# Side-chain requirements of a minibinder against an RNA 2',3'-cyclic phosphodiesterase

The surface that the binder covers on RNA 2',3'-cyclic phosphodiesterase, from a Clostridiaceae bacterium, consists of strands and loops rich in aromatic and positively charged side chains. The 69-residue minibinder meets it with its helices and a long loop. All structures and effects on binding described here are computed estimates, not measurements.

Target sequence: MRLFTAILFNDEVKDKLEKIKNTVRAYAIKGNFTLKNNLHLTLVFLGEVEQCDVDSIVKALDKVEYNKFDMTLNRLGKFSRRDGDILWLGMDKENSDLARLRKLVYRELGKLGFHQDKFTPHITLGRRVVLKEDLDSIQTNEISTRVDRISLMLSERVDNVLTYTEIYSKNLH

Starting binder sequence: QEEEFTEEEEEEYDQLENFIDAWINGIPPEDLRRPALQPTPENLERMKRLARKFKDFFSEEDLRELRSM

Backbone model:
């Protein structure tokens, strides 16, 4: 099973993310843009996991205790690649609550041998994107959202469509 | 000499890209038929060799993070 841990968004926030994605898409010559229901912020990528190890991951996530907090998404960024860029929405400054929450999740999963060290908070909007204008020329509104749970996600293809399914969640306090 | 990628180089580049995206940047691989190789000592050594071969196609930050793994 291909698994990762993430922050998901409610329908109102996903609608706002979709608008930003579509604003960016209007400047794209090409790209594969993230489906609305696949928009997420990865906390820790787990890779290929055996079915029998899933219960241990769930128990590790249950040990994470943190309060709900707000975060603001306000910066378009990219990772440059040969065949087009990965475009994302992130933040200008580190959110200390998000960094602390991620550290707790990373620590509990690290006890199971899962190590994904770098954390650059971002929501992927599209892959293999080529823009007709500089990324810095694209203006978008800020999005504020409440973080109230962490999710364990399964990455699969359902009818040849890349689909992320929440298989477990832990509520924040 | 500047040449286009061979089929082997295309596969090597794709393996490196998937590895960097997944394990350095936390981006789930889009193609489920191409596994993001687990960061075992053997796979890390291979990815570091490929990073030297394809260094011009990735940011210095990504290359630095990979070298430090």
């Amino acid at each position: 099973m291909r698994l990762f841990t993430a922050i998901l968004f409610n329908d109102e926030v996903k609608d706002k993310l979709e608008k930003i994605k579509n604003t960016v898409r209007a400047y794209a010559i090409k790209g594969n843009f993230t489906l609305k229901n696949n928009l997420h912020l990865t906390l820790v990528f787990l890779g290929e996991v055996e079915q029998c190890d899933v219960d241990s991951i769930v128990k590790a996530l249950d040990k994470v205790e943190y309060n709900k907090f707000d975060m603001t998404l306000n910066r378009l960024g990219k990772f440059s690649r040969r065949d087009g860029d990965i475009l994302w929405l992130g933040m200008d400054k580190e959110n200390s609550d998000l960094a602390r929450l991620r550290k707790l999740v990373y620590r509990e999963l690290g006890k199971l041998g899962f190590h994904q060290d770098k954390f650059t908070p971002h929501i992927t909007l599209g892959r293999r994107v080529v823009l007709k204008e500089d990324l810095d020329s694209i203006q978008t509104n800020e999005i504020s959202t409440r973080v109230d749970r962490i999710s364990l996600m399964l990455s699969e293809r359902v009818d040849n469509v890349l689909t992320y399914t929440e298989i477990y969640s832990k509520n924040l306090h | 000499q500047e040449e286009e990628f061979t089929e082997e180089e295309e596969e090597e580049y794709d393996q490196l890209e998937n590895f960097i995206d997944a394990w350095i940047n936390g981006i789930p691989p889009e193609d489920l038929r191409r596994p993001a190789l687990q960061p075992t000592p053997e796979n890390l050594e291979r990815m570091k060799r490929l990073a030297r071969k394809f260094k011009d196609f990735f940011s210095e930050e990504d290359l630095r993070e990979l070298r430090s793994m």

Each variant is made from, and compared with, the current lead, which is initially the starting binder.

## The end of helix 1 and the long loop

The verdict on Ala22 to Ser, in the binder's first helix, is much stronger predicted binding. Both residues rest against target Phe45, so that contact does not explain the gain. The effect may be indirect: binder Glu30 and Leu32 now reach target Leu162, and a backbone hydrogen bond to target Arg2 passes from binder Leu32 to Arg34. This variant becomes the current lead.

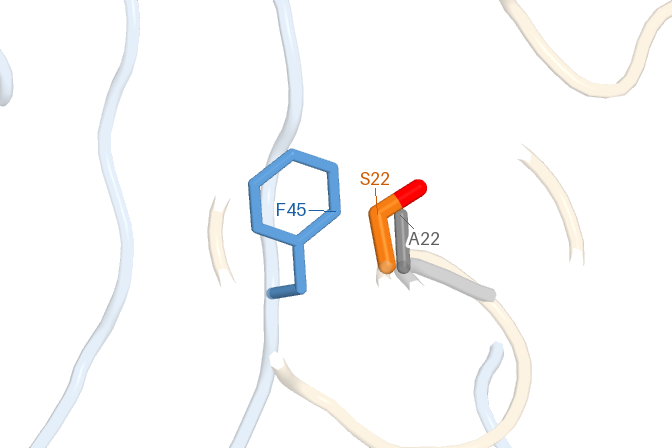
Ala22 to Ser beside target Phe45, with the old side chain gray, the new one orange and the target blue. Here and below, any dashes link polar atoms that lie close in one sampled model; the discussion ignores those that don't recur across predictions.

When introduced into the long loop, Pro28 to Ala greatly impairs predicted binding. Proline lies against target Phe4, His40 and Tyr164, with a backbone hydrogen bond to Arg127. Alanine keeps all but His40, while binder Asp31 and Arg34 lose their backbone bonds to target Arg2. A lone methyl group may fill this aromatic site too poorly to steady the loop.

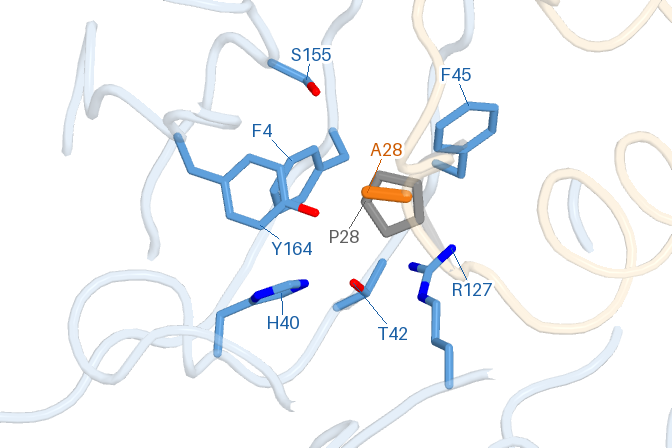
Pro28 to Ala among target Phe4, His40, Arg127 and Tyr164.

Gly26 to Lys with Glu30 to Gln merits attention because the pair sharply weakens modelled binding. In the current lead, the backbone of Gly26 bonds to target Thr42, and Glu30 touches target Arg127 and Leu162. The variant cannot be placed reliably. Lysine may not fit where glycine does, but neither change is tested alone.

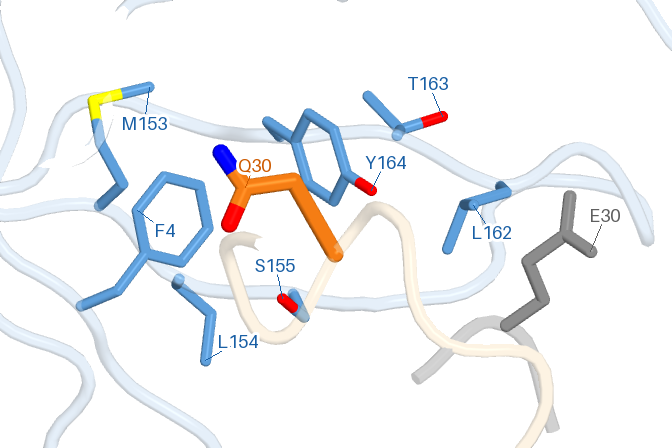
Glu30 to Gln, overlaid on the earlier pose, near target Ser155, Leu162 and Tyr164.

The net result of Arg34 to Ala with Gln38 to Glu is poorer predicted binding. Position 34 loses its backbone bond to target Arg2, and position 38 its hydrogen bond to the backbone of target Glu48. Binder Ala36 also loses contacts. Repulsion between the new glutamate and Glu48 may contribute.

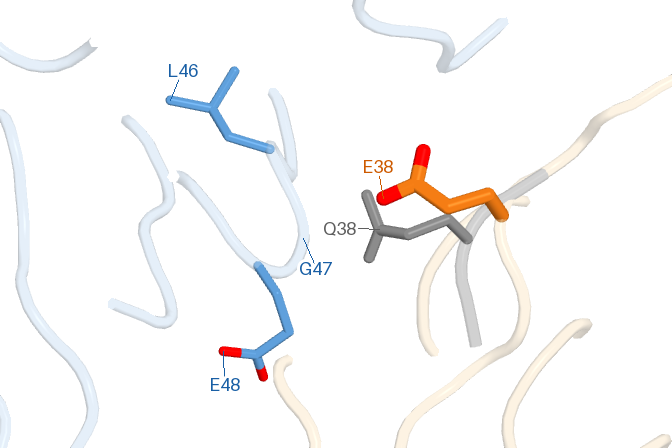
Gln38 to Glu beside target Leu46, Gly47 and Glu48.

## The charged flank and the aromatic site

Placed in helix 3, Glu65 to Gln leaves predicted binding about the same. Either side chain lies against target Lys118, suggesting that this contact does not depend on the glutamate's charge. The current lead keeps Glu65.

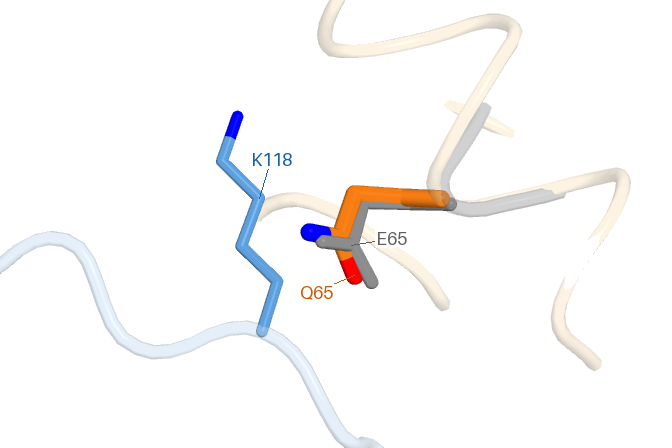
Glu65 to Gln beside target Lys118.

Pro28 to Val with Arg34 to His is of interest because computed binding hardly moves. Valine trades target His40 for Phe45 while keeping Phe4, Tyr164 and the bond to Arg127. Histidine preserves the backbone bond to target Arg2. A compact hydrophobic side chain apparently can stand in for proline, at least in this pairing. Neither change is retained.

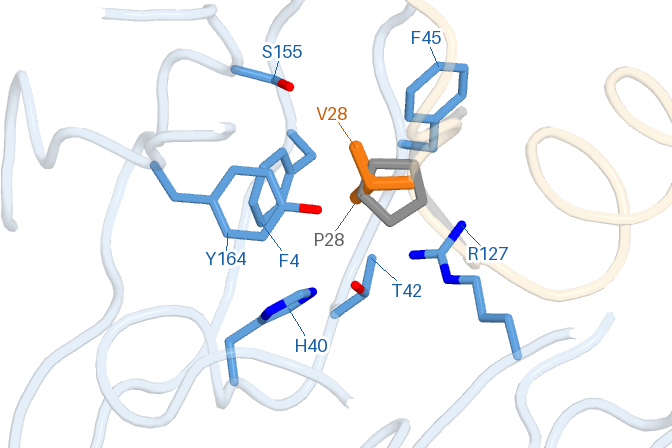
Pro28 to Val among target Phe4, His40, Phe45 and Tyr164.

For Glu10 to Gln, in helix 1, the upshot is essentially unaltered predicted binding. A salt bridge with target Arg82 becomes a hydrogen bond, which seems an adequate substitute. The current lead stands.

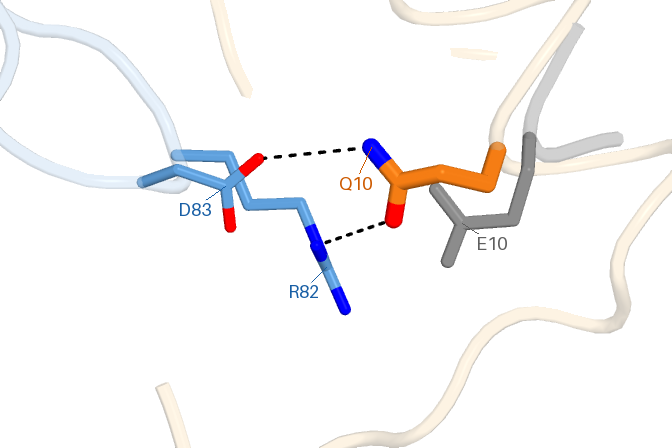
Glu10 to Gln near target Arg82 and Asp83.

## Around target Glu48, Arg81 and Phe79

Introducing Ala36 to Lys into the long loop severely impairs predicted binding. Alanine sits against target Phe45 and Glu48 and bonds to the latter through its backbone, whereas the lysine variant has no dependable bound arrangement. Despite the nearby acid, a long cationic side chain may be crowded here or repelled by target Arg2.

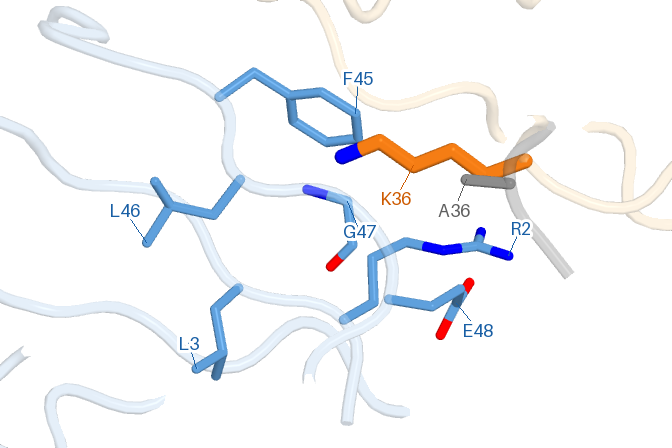
Ala36 to Lys, overlaid on the earlier pose, near target Arg2, Phe45 and Glu48.

Glu17 to Asp with Pro35 to Asn deserves a look because expected binding falls steeply. Glu17 in helix 1 ordinarily contacts target Arg81, and Pro35 in the loop contacts target Glu48. The variant's position on the target is uncertain. A shorter acid, a more flexible loop or both could be responsible.

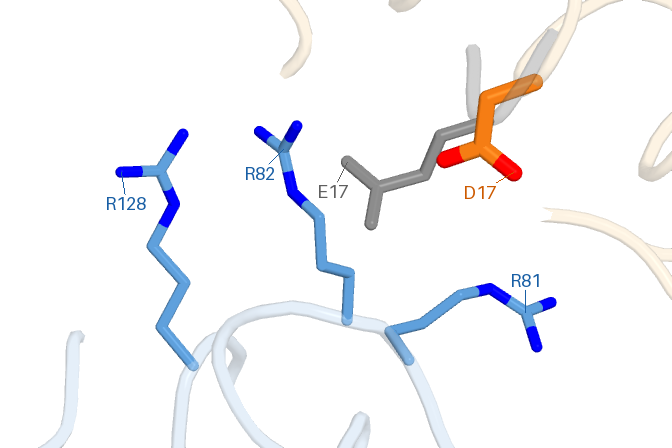
Glu17 to Asp near target Arg81, Arg82 and Arg128.

The outcome of Asn25 to His, at the end of helix 1, is improved predicted binding. Histidine keeps the contact with target Phe79 and the backbone bond to His122, but gives up the hydrogen bond to Lys118, which also loses its salt bridge with binder Asp62. The ring may suit Phe79 better than an amide does, although the contacts alone do not explain the gain. His25 joins Ser22 in the current lead.

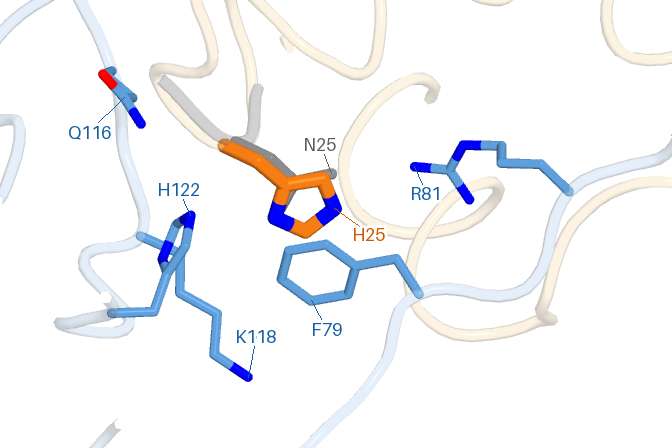
Asn25 to His among target Phe79, Lys118 and His122.

## The site between target Phe4 and Tyr164

In this binder, Pro28 to Glu weakens predicted binding. Glutamate gains a salt bridge with target Arg2 and a hydrogen bond to Ser155, but leaves Phe4 and His40. Binder Asp31 and Arg34 lose their backbone bonds to Arg2, while Leu32 gains one. The new polar contacts apparently fail to compensate for the lost nonpolar fit.

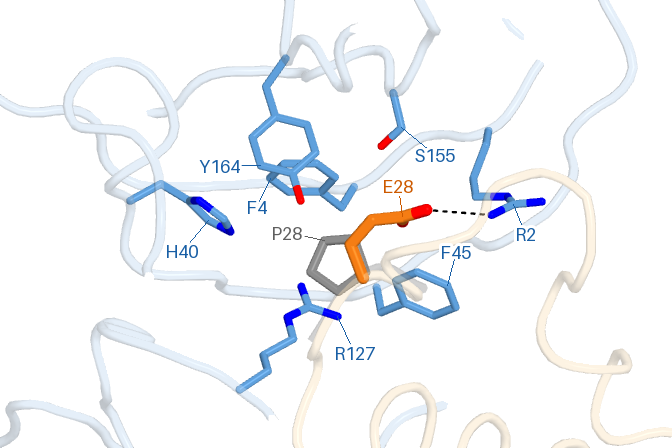
Pro28 to Glu among target Arg2, Phe4, Ser155 and Tyr164.

Pro28 to Asn is worth examining because it also lowers modelled binding. Asparagine touches target Phe4 and Phe45 but not His40 or Tyr164, and binder Arg34 again loses its bond to target Arg2. The backbone bond to target Arg127 survives all these replacements, so their differences more likely reflect side-chain size and polarity.

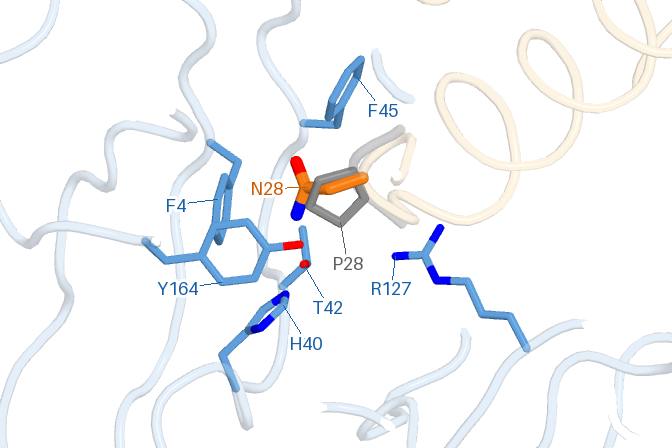
Pro28 to Asn among target Phe4, Phe45, Arg127 and Tyr164.

## Contacts with target Arg81, Lys118 and Phe45

The finding for Asp21 to Val, in helix 1, is far poorer predicted binding. Aspartate forms a salt bridge with target Arg81 that valine cannot make, and no trustworthy complex emerges for the variant. This charge pair plausibly anchors the helix.

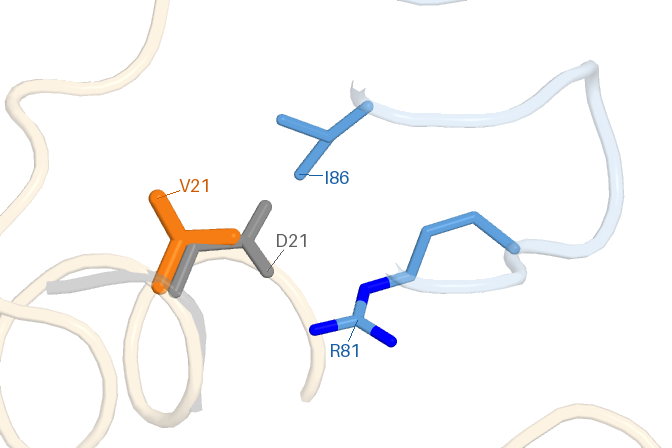
Asp21 to Val, overlaid on the earlier pose, near target Arg81 and Ile86.

When made in helix 3, Ser68 to Ala has no appreciable effect on predicted binding. Neither residue holds a lasting contact with the target, so the hydroxyl seems dispensable. The change is not carried forward.

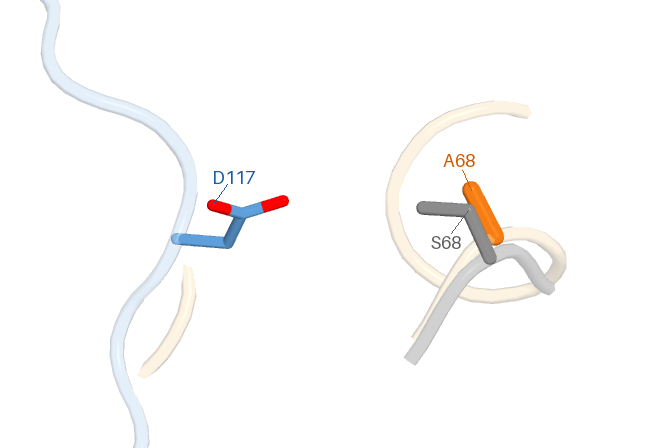
Ser68 to Ala, shown with target Asp117.

Ala36 to Ile with Glu65 to Asp merits attention because it improves computed binding. Isoleucine spreads across target Arg2, Phe45 and Gly47, while binder positions 35, 36 and 38 release target Glu48. Aspartate stays against target Lys118 and adds a salt bridge. The broader nonpolar contact, the charge pair or both may account for the gain, and the two changes enter the current lead together.

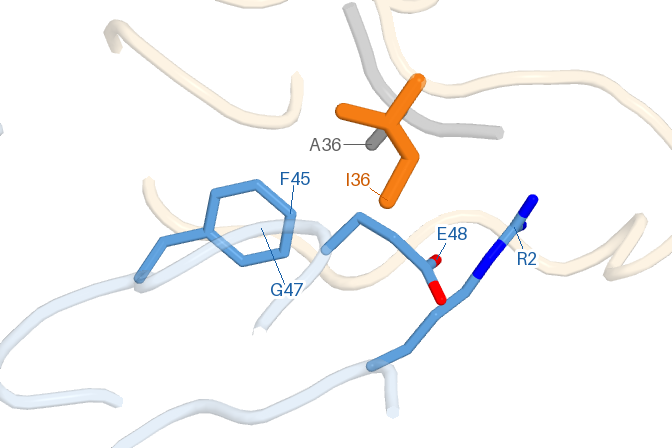
Ala36 to Ile among target Arg2, Phe45, Gly47 and Glu48.

The result of Glu17 to Tyr is weaker predicted binding. Glutamate lies along target Arg81, whereas tyrosine only grazes it. A long, flexible acid probably suits this arginine better than a bulky ring.

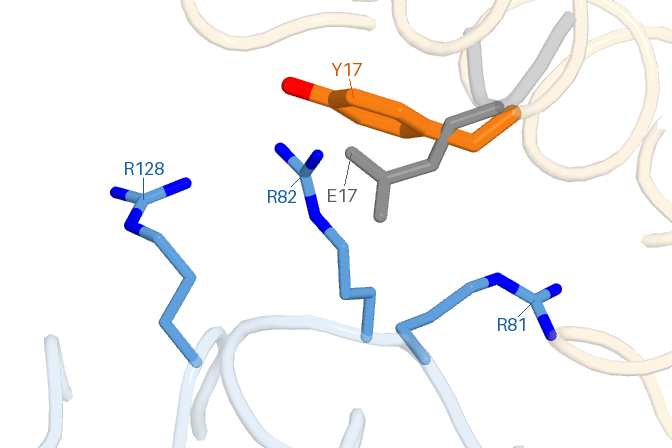
Glu17 to Tyr near target Arg81, Arg82 and Arg128.

Introduced into helix 3, Asp62 to Glu leaves expected binding much as it is. Both acids form a salt bridge with target Arg81, so the extra length appears to be tolerated. The current lead keeps Asp62.

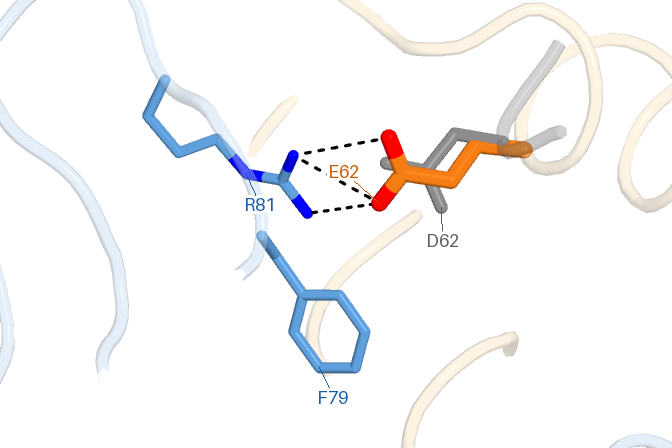
Asp62 to Glu near target Phe79 and Arg81.

## The interface as a whole

The best design combines Ala22 to Ser, Asn25 to His, Ala36 to Ile and Glu65 to Asp. Its predicted binding is far better than that of the starting binder, and its interface is modelled with confidence.

Final binder sequence: QEEEFTEEEEEEYDQLENFIDSWIHGIPPEDLRRPILQPTPENLERMKRLARKFKDFFSEEDLRDLRSM

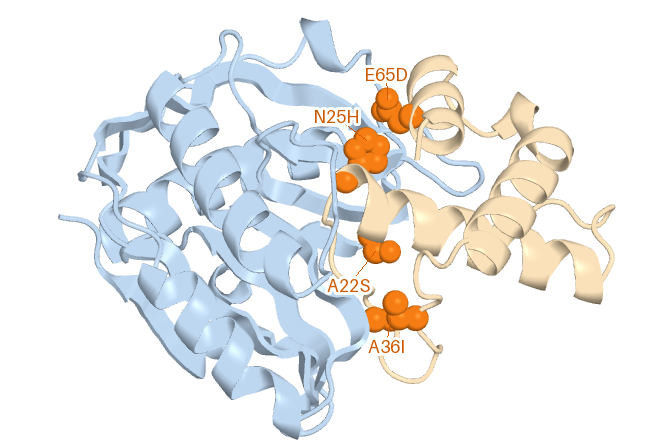
The final complex, with the target pale blue, the binder pale orange and the changed side chains as orange spheres.

At the aromatic site formed by target Phe4 and Tyr164, the predictions favor a compact nonpolar residue at binder position 28: proline, or possibly valine, rather than alanine, glutamate or asparagine. They also favor serine at 22 against target Phe45 and histidine at 25 against Phe79. Position 36 accommodates hydrophobic isoleucine but not lysine, although the benefit of isoleucine is seen only alongside Asp65, which pairs with target Lys118. The backbone bond from binder position 34 to target Arg2 seems worth preserving, since its loss repeatedly accompanies weaker predicted binding.

On the basic flank, the predictions favor acids facing target Arg81, particularly binder Asp21 and Glu17, where valine and tyrosine respectively are to be avoided. Either acid serves at position 62, and glutamine can replace glutamate at 10 or 65 with little predicted cost. The paired changes at 26 and 30, at 34 and 38, and at 17 and 35 are all disfavored, although the share of each individual change remains unresolved.